Engineer: Which surface of the CheW protein does this 64-residue minibinder cover?

Target: MNVLQQADSYLTFTLDTGLFAVNVTRVLEILEIKPLVKVPMSPLFMRGVINLRGNILPVIDARIKFGMADTPFTIDSCIIVMGIGSGKDPLLVGVLVDSVREVIEIREADIQPFTGIGAFCNSELIVGMGNTGDNFAMILDPDKVFAADELIILAAAS

Starting binder: PPPPFLSPEARRAFRALREAFDEAIEEAYEEAGGDEEAYEELYEELYEAYHPLFVELLKYFLRQ

Predicted complex (target, then binder):
């Protein structure tokens, strides 16, 4: 057994036509689509808020944040509740996704640095490309994609 | 129909697990008696026990 060959579990999901992944340690629960309460004057990617067991959960559309097509929701659409920040009390955010696919193991050695080109290239938000066996998934860092100070301000303003 | 991990069966299972976790957290909060460091340690222990169960349940329903 090679102790240096670390592997983590990732939840894969789709945004528009792309396959994405997030470390499952950052996933707290997955919700069906719920009616959203729009927050006046909020950024376009901020689709609204929902009441999650008495707490306000901001709901963000990552497709809009990445400049992708935001096609209408389907029965496969859902909200992934992610924790932002380290420690015992992360800031929670709901992330609208087009579908959830599977939980897979990806070894660090199977993650390649993202060297994207063109209009969608934003390597600061992407950890890398993980081999899922059939294709590659873009591995996101929630702390970078969903800046905690943006979320705190949005939640306070609602 | 909704995907299996959002079925009524799956939602009941996730709710039961969440409710058990929330109850344990409430007891930990009371046990800490206002000591924030003690509560944070109890929370972390409870979360580390809970989260792998959540992941296994999610894996189960995603394969349905």
């Amino acid at each position: 057994m090679n102790v240096l060959q670390q592997a983590d579990s990732y939840l894969t999901f789709t945004l528009d036509t792309g396959l994405f992944a997030v470390n499952v340690t950052r996933v707290l629960e997955i919700l069906e689509i719920k009616p959203l309460v729009k927050v006046p004057m909020s950024p376009l990617f901020m689709r609204g808020v929902i009441n999650l067991r008495g707490n306000i959960l901001p709901v963000i559309d990552a497709r809009i944040k990445f400049g992708m097509a935001d096609t209408p929701f389907t029965i496969d659409s859902c909200i992934i509740v992610m924790g932002i920040g380290s420690g015992k009390d992360p800031l929670l955010v709901g992330v609208l996704v087009d579908s959830v696919r599977e939980v897979i193991e990806i070894r660090e050695a199977d993650i390649q640095p993202f060297t994207g080109i063109g209009a969608f290239c934003n390597s600061e938000l992407i950890v890398g490309m993980g081999n899922t066996g059939d294709n590659f998934a873009m591995i996101l860092d929630p702390d970078k994609v969903f800046a905690a100070d943006e979320l705190i301000i949005l939640a306070a303003a609602s | 129909p909704p995907p299996p991990f959002l079925s009524p069966e799956a939602r009941r299972a996730f709710r039961a697990l969440r409710e058990a976790f929330d109850e344990a957290i409430e007891e930990a909060y009371e046990e800490a008696g206002g000591d924030e460091e003690a509560y944070e340690e109890l929370y972390e222990e409870l979360y580390e026990a809970y989260h792998p169960l959540f992941v296994e349940l999610l894996k189960y329903f995603l394969r349905q």

Analyst: Mostly strands, whose hydrophobic side chains are bordered by charged ones. The binder meets them with an opening loop and two helices. All structures and outcomes here are computed predictions, untested by experiment.

Engineer: Binder loop residue Phe5 touches target Ile30, Cys78 and Val100; Leu6 touches target Glu32; and second-helix Leu58 touches target Ile30 and Val103. Is binding enhanced by p.Phe5Ile + p.Leu6Phe + p.Leu58Met?

Analyst: Yes, predicted binding is enhanced, making this the working design. Ile5 keeps target Ile30, Phe6 spans target Ile30, Leu31, Glu32 and Cys78, and Met58 adds target Val24 and Val27. The ring may fit better at position 6, though no replacement is isolated.

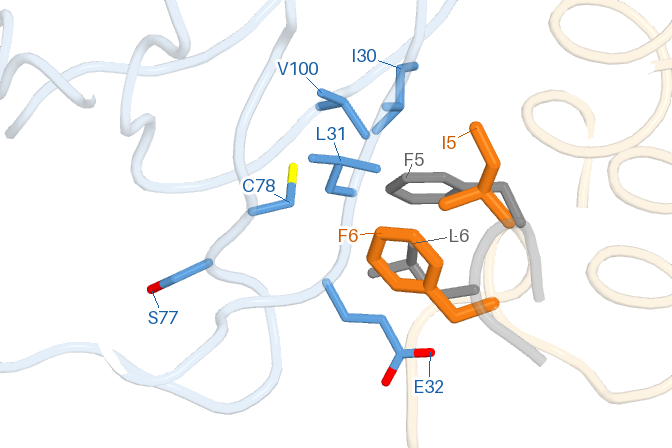
Replacements p.Leu6Phe and p.Phe5Ile, old side chains gray and new orange, with target Ile30, Leu31, Glu32 and Cys78 in blue. Here and below, any dashes link polar atoms that lie close in one sampled model; the discussion ignores those that don't recur across predictions.

Engineer: Leu62, late in the binder's second helix, rests against target Arg101 and Glu102. Would p.Leu62Tyr compromise the hold?

Analyst: Yes, severely, in the prediction. No reliable pose emerges; perhaps tyrosine is too bulky here.

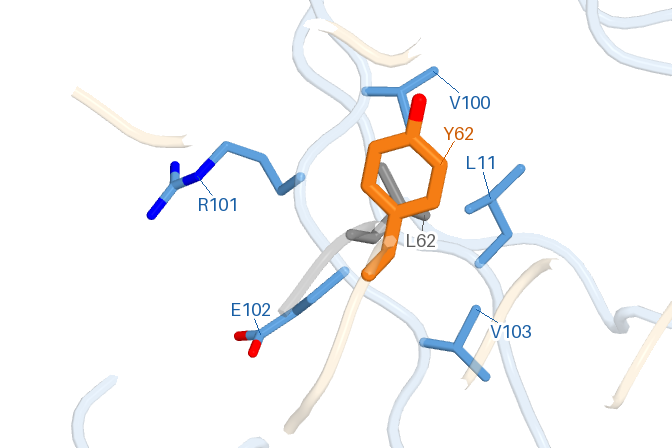
Replacement p.Leu62Tyr beside target Arg101 and Glu102.

Engineer: Binder Ile5 touches target Ile30. On the second helix, Glu44 pairs with target Lys88, and Phe54 covers target Val27, Leu28 and Glu29. How would you categorise p.Ile5Gln + p.Glu44Arg + p.Phe54Tyr?

Analyst: Strongly affinity-reducing, as modelled. The binder shifts, Gln5 leaves target Ile30, and the salt bridge disappears, although Tyr54 hydrogen-bonds to the target's Ile30 backbone. Either loss could contribute.

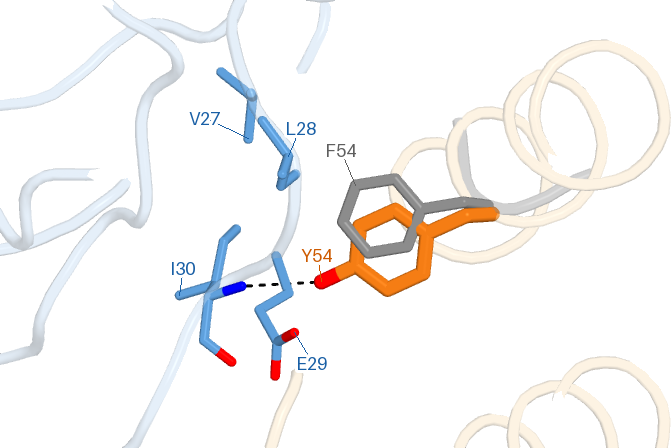
Replacement p.Phe54Tyr beside target Val27 through Ile30.

Engineer: How does p.Ile5Gln alone, at that contact with target Ile30, alter recognition?

Analyst: Predicted recognition worsens greatly. Gln5 lies against target Arg101 instead, and binder Pro3 loses target Ile75. A hydrophobic side chain probably anchors the loop better.

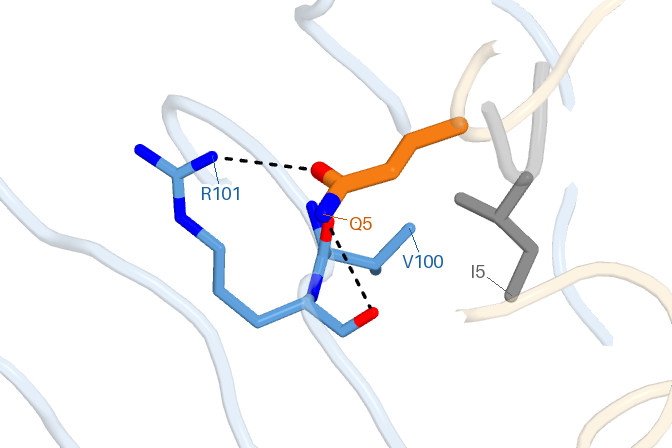
Replacement p.Ile5Gln near target Val100 and Arg101, with the old binder overlaid on the new pose.

Engineer: In the second helix, Glu48 has no steady partner, Met58 touches target Val24, Val27, Ile30 and Val103, and Leu62 meets target Arg101 and Glu102. Is p.Glu48Arg + p.Met58Leu + p.Leu62Tyr better, worse or tied?

Analyst: Far worse by prediction, with no dependable pose. Tyr62 could suffice to explain that, given its effect alone.

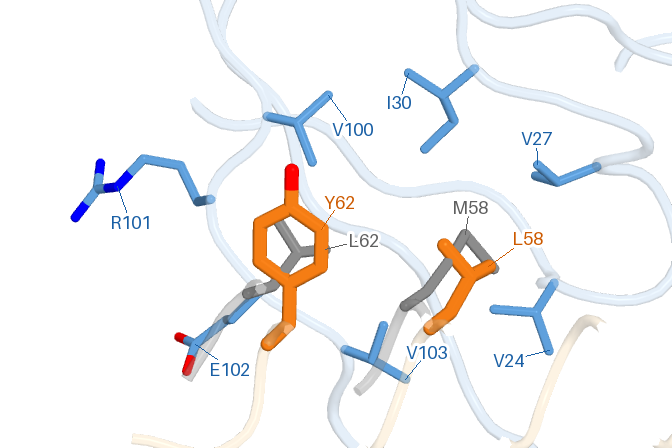
Replacements p.Leu62Tyr and p.Met58Leu near target Ile30, Arg101 and Val103.

Engineer: Binder Phe54 covers target Val27 through Glu29, and Met58 still has those four hydrophobic partners. Does p.Phe54Tyr + p.Met58Leu make a better binder?

Analyst: It is predicted to, and becomes the working design. Leu58 touches only target Ile30, while Tyr54 keeps target Glu29 and hydrogen-bonds to the Ile30 backbone. That bond may outweigh the lost packing, but the two replacements are not separated.

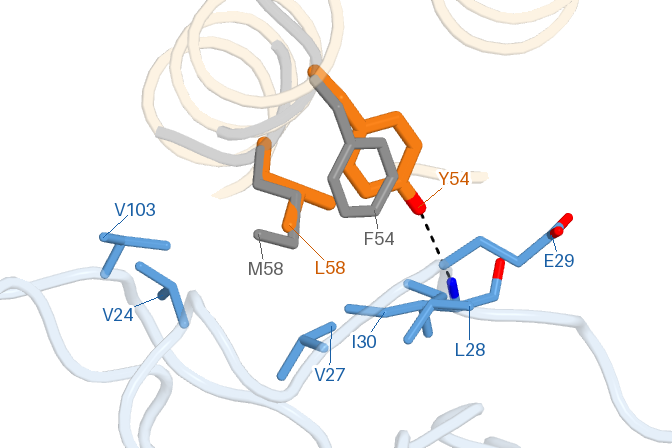
Replacements p.Phe54Tyr and p.Met58Leu near target Val27, Glu29 and Ile30.

Engineer: Binder loop residue Pro4 lacks steady contacts, second-helix Tyr47 grazes target Val27 and Leu28, and Leu62 meets target Arg101 and Glu102. Is binding enhanced by p.Pro4Ser + p.Tyr47Gln + p.Leu62Tyr?

Analyst: No, computed binding is greatly diminished. Tyr62 makes a backbone hydrogen bond with target Val103, but the binder shifts and its loop prolines leave target Ile75 and Asp76, possibly costing more.

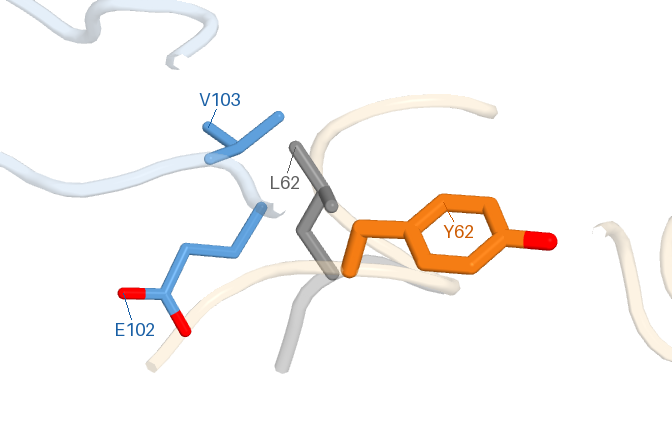
Replacement p.Leu62Tyr near target Glu102 and Val103, with the old binder overlaid on the new pose.

Engineer: Binder Pro3 rests on target Ile75 and Asp76, Phe6 spans target Ile30 through Glu32 and Cys78, and Glu44 pairs with target Lys88. Would p.Pro3Phe + p.Phe6Val + p.Glu44Arg compromise the hold?

Analyst: Yes, a much weaker hold is expected, and placement becomes uncertain. Losing proline's rigidity and the broad ring at position 6 may unsettle the loop.

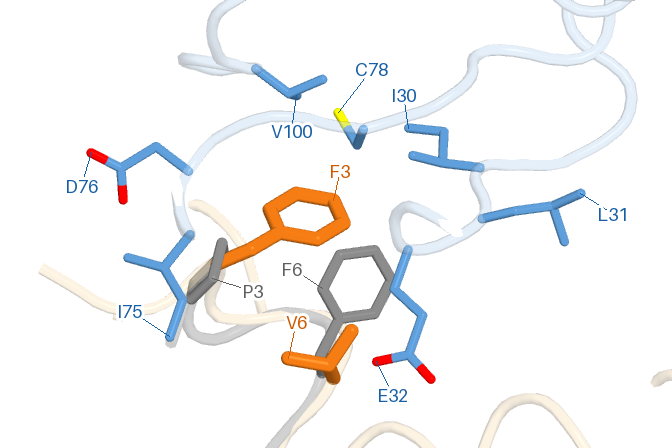
Replacements p.Phe6Val and p.Pro3Phe near target Ile30, Ile75 and Cys78.

Engineer: On the second helix, Glu40 grazes target Lys88, Glu44 pairs with it, and Leu58 touches target Ile30. Which category fits p.Glu40Arg + p.Glu44Leu + p.Leu58Phe?

Analyst: Sharply affinity-reducing, in the model, without a trustworthy pose. Crowding by Phe58 or removing negative charge near the target lysine might be responsible.

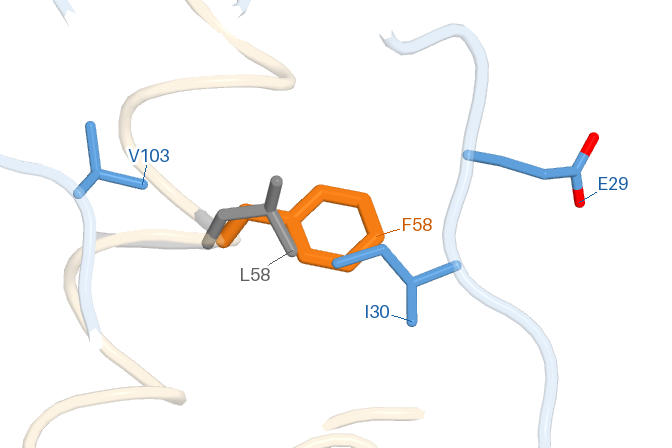
Replacement p.Leu58Phe, overlaid on the earlier design's pose, near target Glu29, Ile30 and Val103.

Engineer: Binder Glu44 has that salt bridge, while terminal Gln64 has no steady partner. How does p.Glu44Arg + p.Gln64Arg alter recognition?

Analyst: Predicted recognition is essentially unchanged, so the working design stays. Neither arginine holds a target contact, suggesting the bridge to target Lys88 is dispensable.

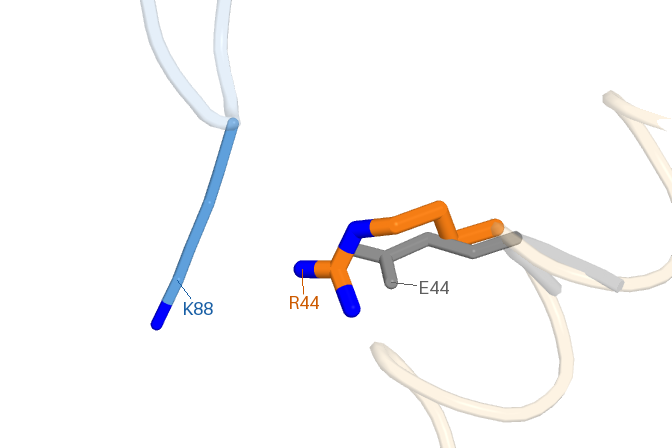
Replacement p.Glu44Arg with target Lys88.

Engineer: With binder Leu62 against target Arg101 and Glu102, and Gln64 free, is p.Leu62Tyr + p.Gln64Arg better, worse or tied?

Analyst: Much worse, as computed. Tyr62 keeps both partners and adds target Val100, while Arg64 stays free. These contacts don't explain the drop.

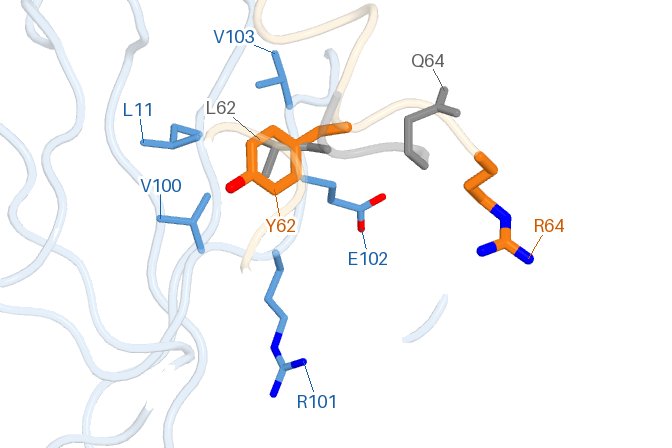
Replacements p.Leu62Tyr and p.Gln64Arg near target Val100 through Val103.

Engineer: Binder Ile5 touches target Ile30; second-helix Lys59 touches target Val103 and pairs with target Glu105. Does p.Ile5Trp + p.Lys59Glu make a better binder?

Analyst: No, a far worse one is predicted. Trp5 trades target Ile30 for Val100, and Glu59 keeps its packing but loses the salt bridge. Excess bulk and charge repulsion are both plausible causes.

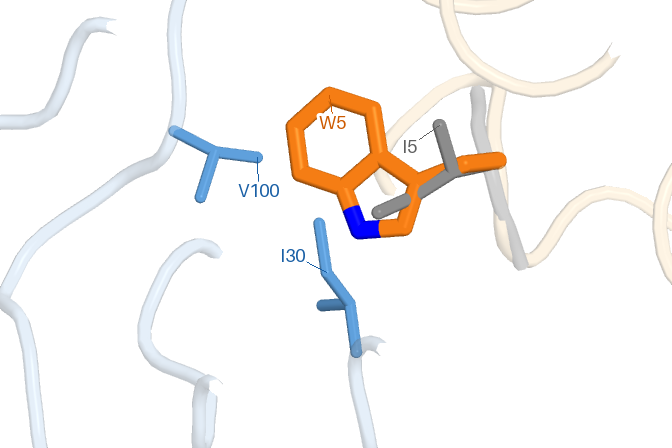
Replacement p.Ile5Trp with target Ile30 and Val100.

Engineer: Tyr50, in the binder's second helix, makes no lasting target contact. Is binding enhanced by p.Tyr50His?

Analyst: Yes, modelled binding is enhanced, and His50 joins the working design. It has no steady target partner either, so contacts leave the gain unexplained.

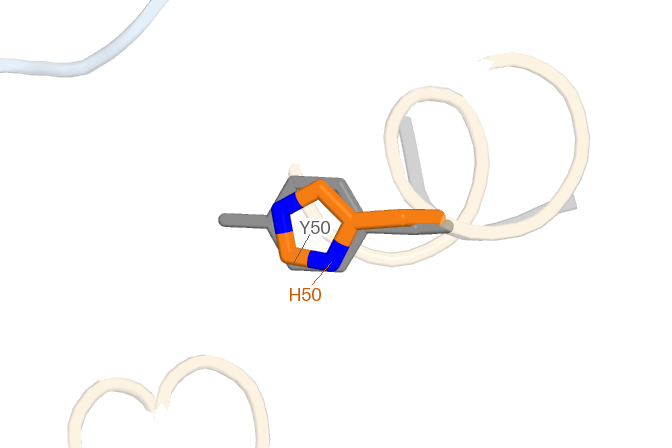
Replacement p.Tyr50His, with no target residue close enough to draw.

Engineer: Neither first-helix Leu17 nor terminal Gln64 steadily touches the target. Would p.Leu17Ala + p.Gln64Arg compromise the hold?

Analyst: Yes, the predicted loss is large. Ala17 stays off the target, and Arg64 brushes target Glu102. Since Arg64 appears in an earlier tie, I suspect Leu17 supports the binder's own fold.

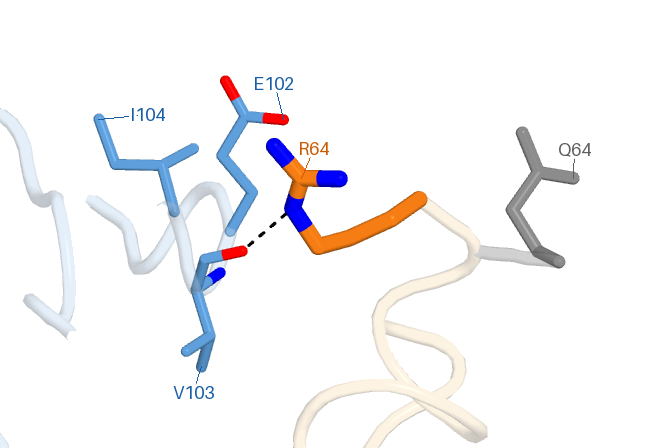
Replacement p.Gln64Arg near target Glu102, with the old binder overlaid on the new pose.

Engineer: First-helix Arg18 pairs with target Glu29 and leans on target Arg53 despite their like charges; binder Pro4 and Glu48 lack steady partners. How would you categorise p.Pro4Ser + p.Arg18Asp + p.Glu48Arg?

Analyst: Affinity-reducing, by prediction. None of the new residues engages the target. Short, negative aspartate cannot replace arginine's salt bridge, which may explain the decline.

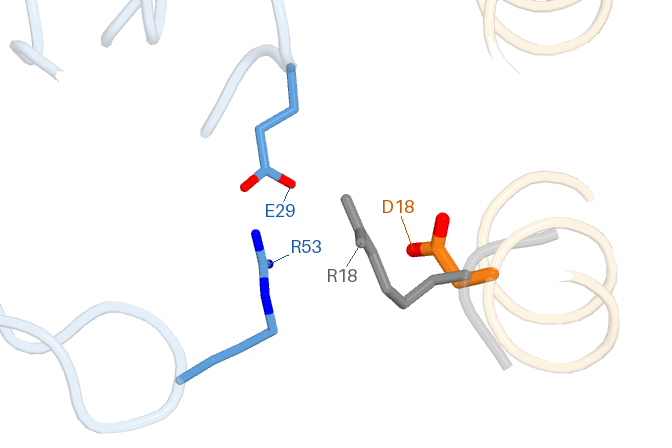
Replacement p.Arg18Asp with target Glu29 and Arg53.

Engineer: Starting from the same binder Arg18 and Glu48, with Leu62 against target Arg101 and Glu102, how does p.Arg18Asp + p.Glu48Arg + p.Leu62Tyr alter recognition?

Analyst: Computed recognition worsens sharply, leaving no convincing pose. Tyr62 probably compounds the removal of Arg18.

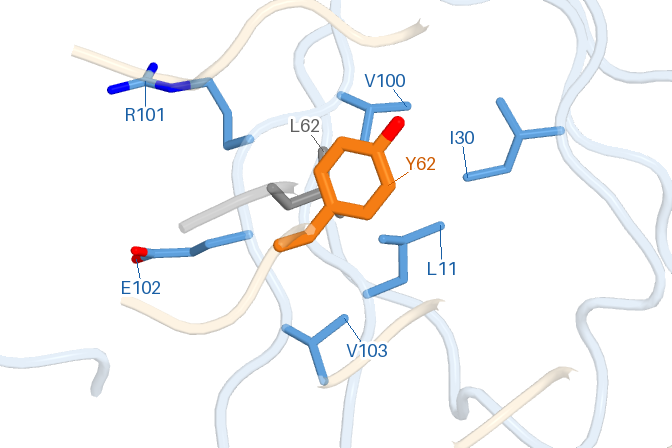
Replacement p.Leu62Tyr near target Ile30, Arg101 and Glu102.

Engineer: Binder Leu62 still meets those two target residues. Is p.Leu62Tyr alone better, worse or tied in this working design?

Analyst: Far worse, the model indicates. Tyr62 touches target Val100 and Arg101, losing Glu102. Leucine's smaller shape seems preferable in both backgrounds.

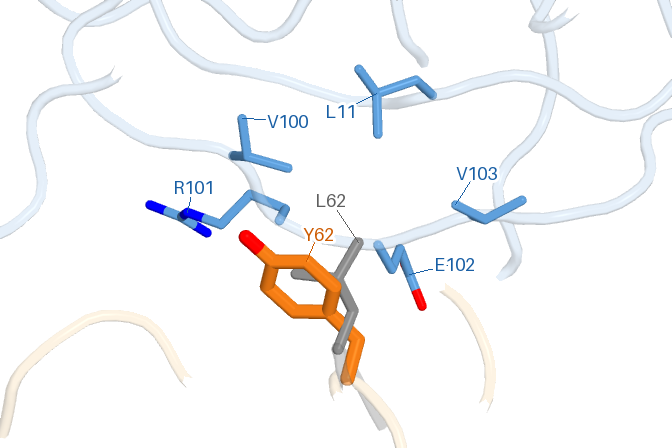
Replacement p.Leu62Tyr beside target Val100, Arg101 and Glu102.

Engineer: Binder loop residue Ser7 has no steady contact, while Arg18 meets target Glu29 and Arg53. Does p.Ser7Pro + p.Arg18Asp make a better binder?

Analyst: No, a much worse one is expected, with its position unresolved. Proline might distort the loop while aspartate removes the salt bridge.

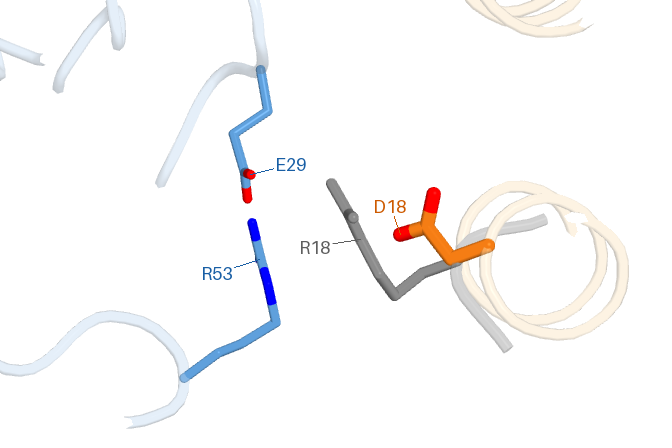
Replacement p.Arg18Asp near target Glu29 and Arg53.

Engineer: First-helix Glu19 lacks a steady partner, and Leu62 rests on target Arg101 and Glu102. Is binding enhanced by p.Glu19Asp + p.Leu62Tyr?

Analyst: No, predicted binding is greatly diminished. Asp19 stays free and Tyr62 adds target Val100. The contacts offer no explanation, but tyrosine's effect alone makes it the likely cause.

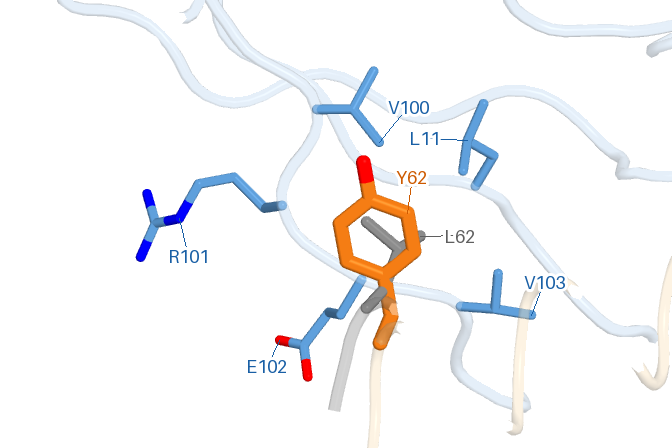
Replacement p.Leu62Tyr with target Leu11 and Val100 through Val103.

Engineer: Which design is best overall?

Analyst: The one carrying p.Phe5Ile + p.Leu6Phe + p.Tyr50His + p.Phe54Tyr, with position 58 back at leucine. It is predicted to bind far better than the start, through a confidently modelled interface.

Its sequence: PPPPIFSPEARRAFRALREAFDEAIEEAYEEAGGDEEAYEELYEELYEAHHPLYVELLKYFLRQ

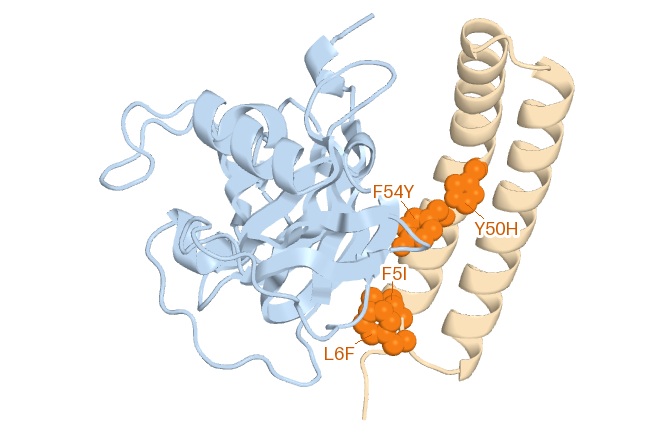
The final complex, target pale blue and binder pale orange, with side chains that differ from the start as orange spheres.

Engineer: What does this target want from a binder?

Analyst: The predictions favor hydrophobic packing around target Ile30, from branched Ile5, aromatic Phe6 and Leu58, with the binder's Pro2 and Pro3 on target Ile75. Binder His51 and Tyr54 supply hydrogen bonds to the target backbone, and Val55 covers target Val24. Positive binder residues Arg11, Arg18 and Lys59 match target Glu32, Glu29 and Glu105, respectively.

They also favor binder Leu62, His50 and probably Leu17, although the last two make no steady target contact. They argue most clearly against tyrosine at 62 and glutamine at 5. Reversing the charge at 18 or 59, shrinking Phe6, or putting bulky rings at 5 or 58 also looks unfavorable, though that evidence comes only from combined replacements.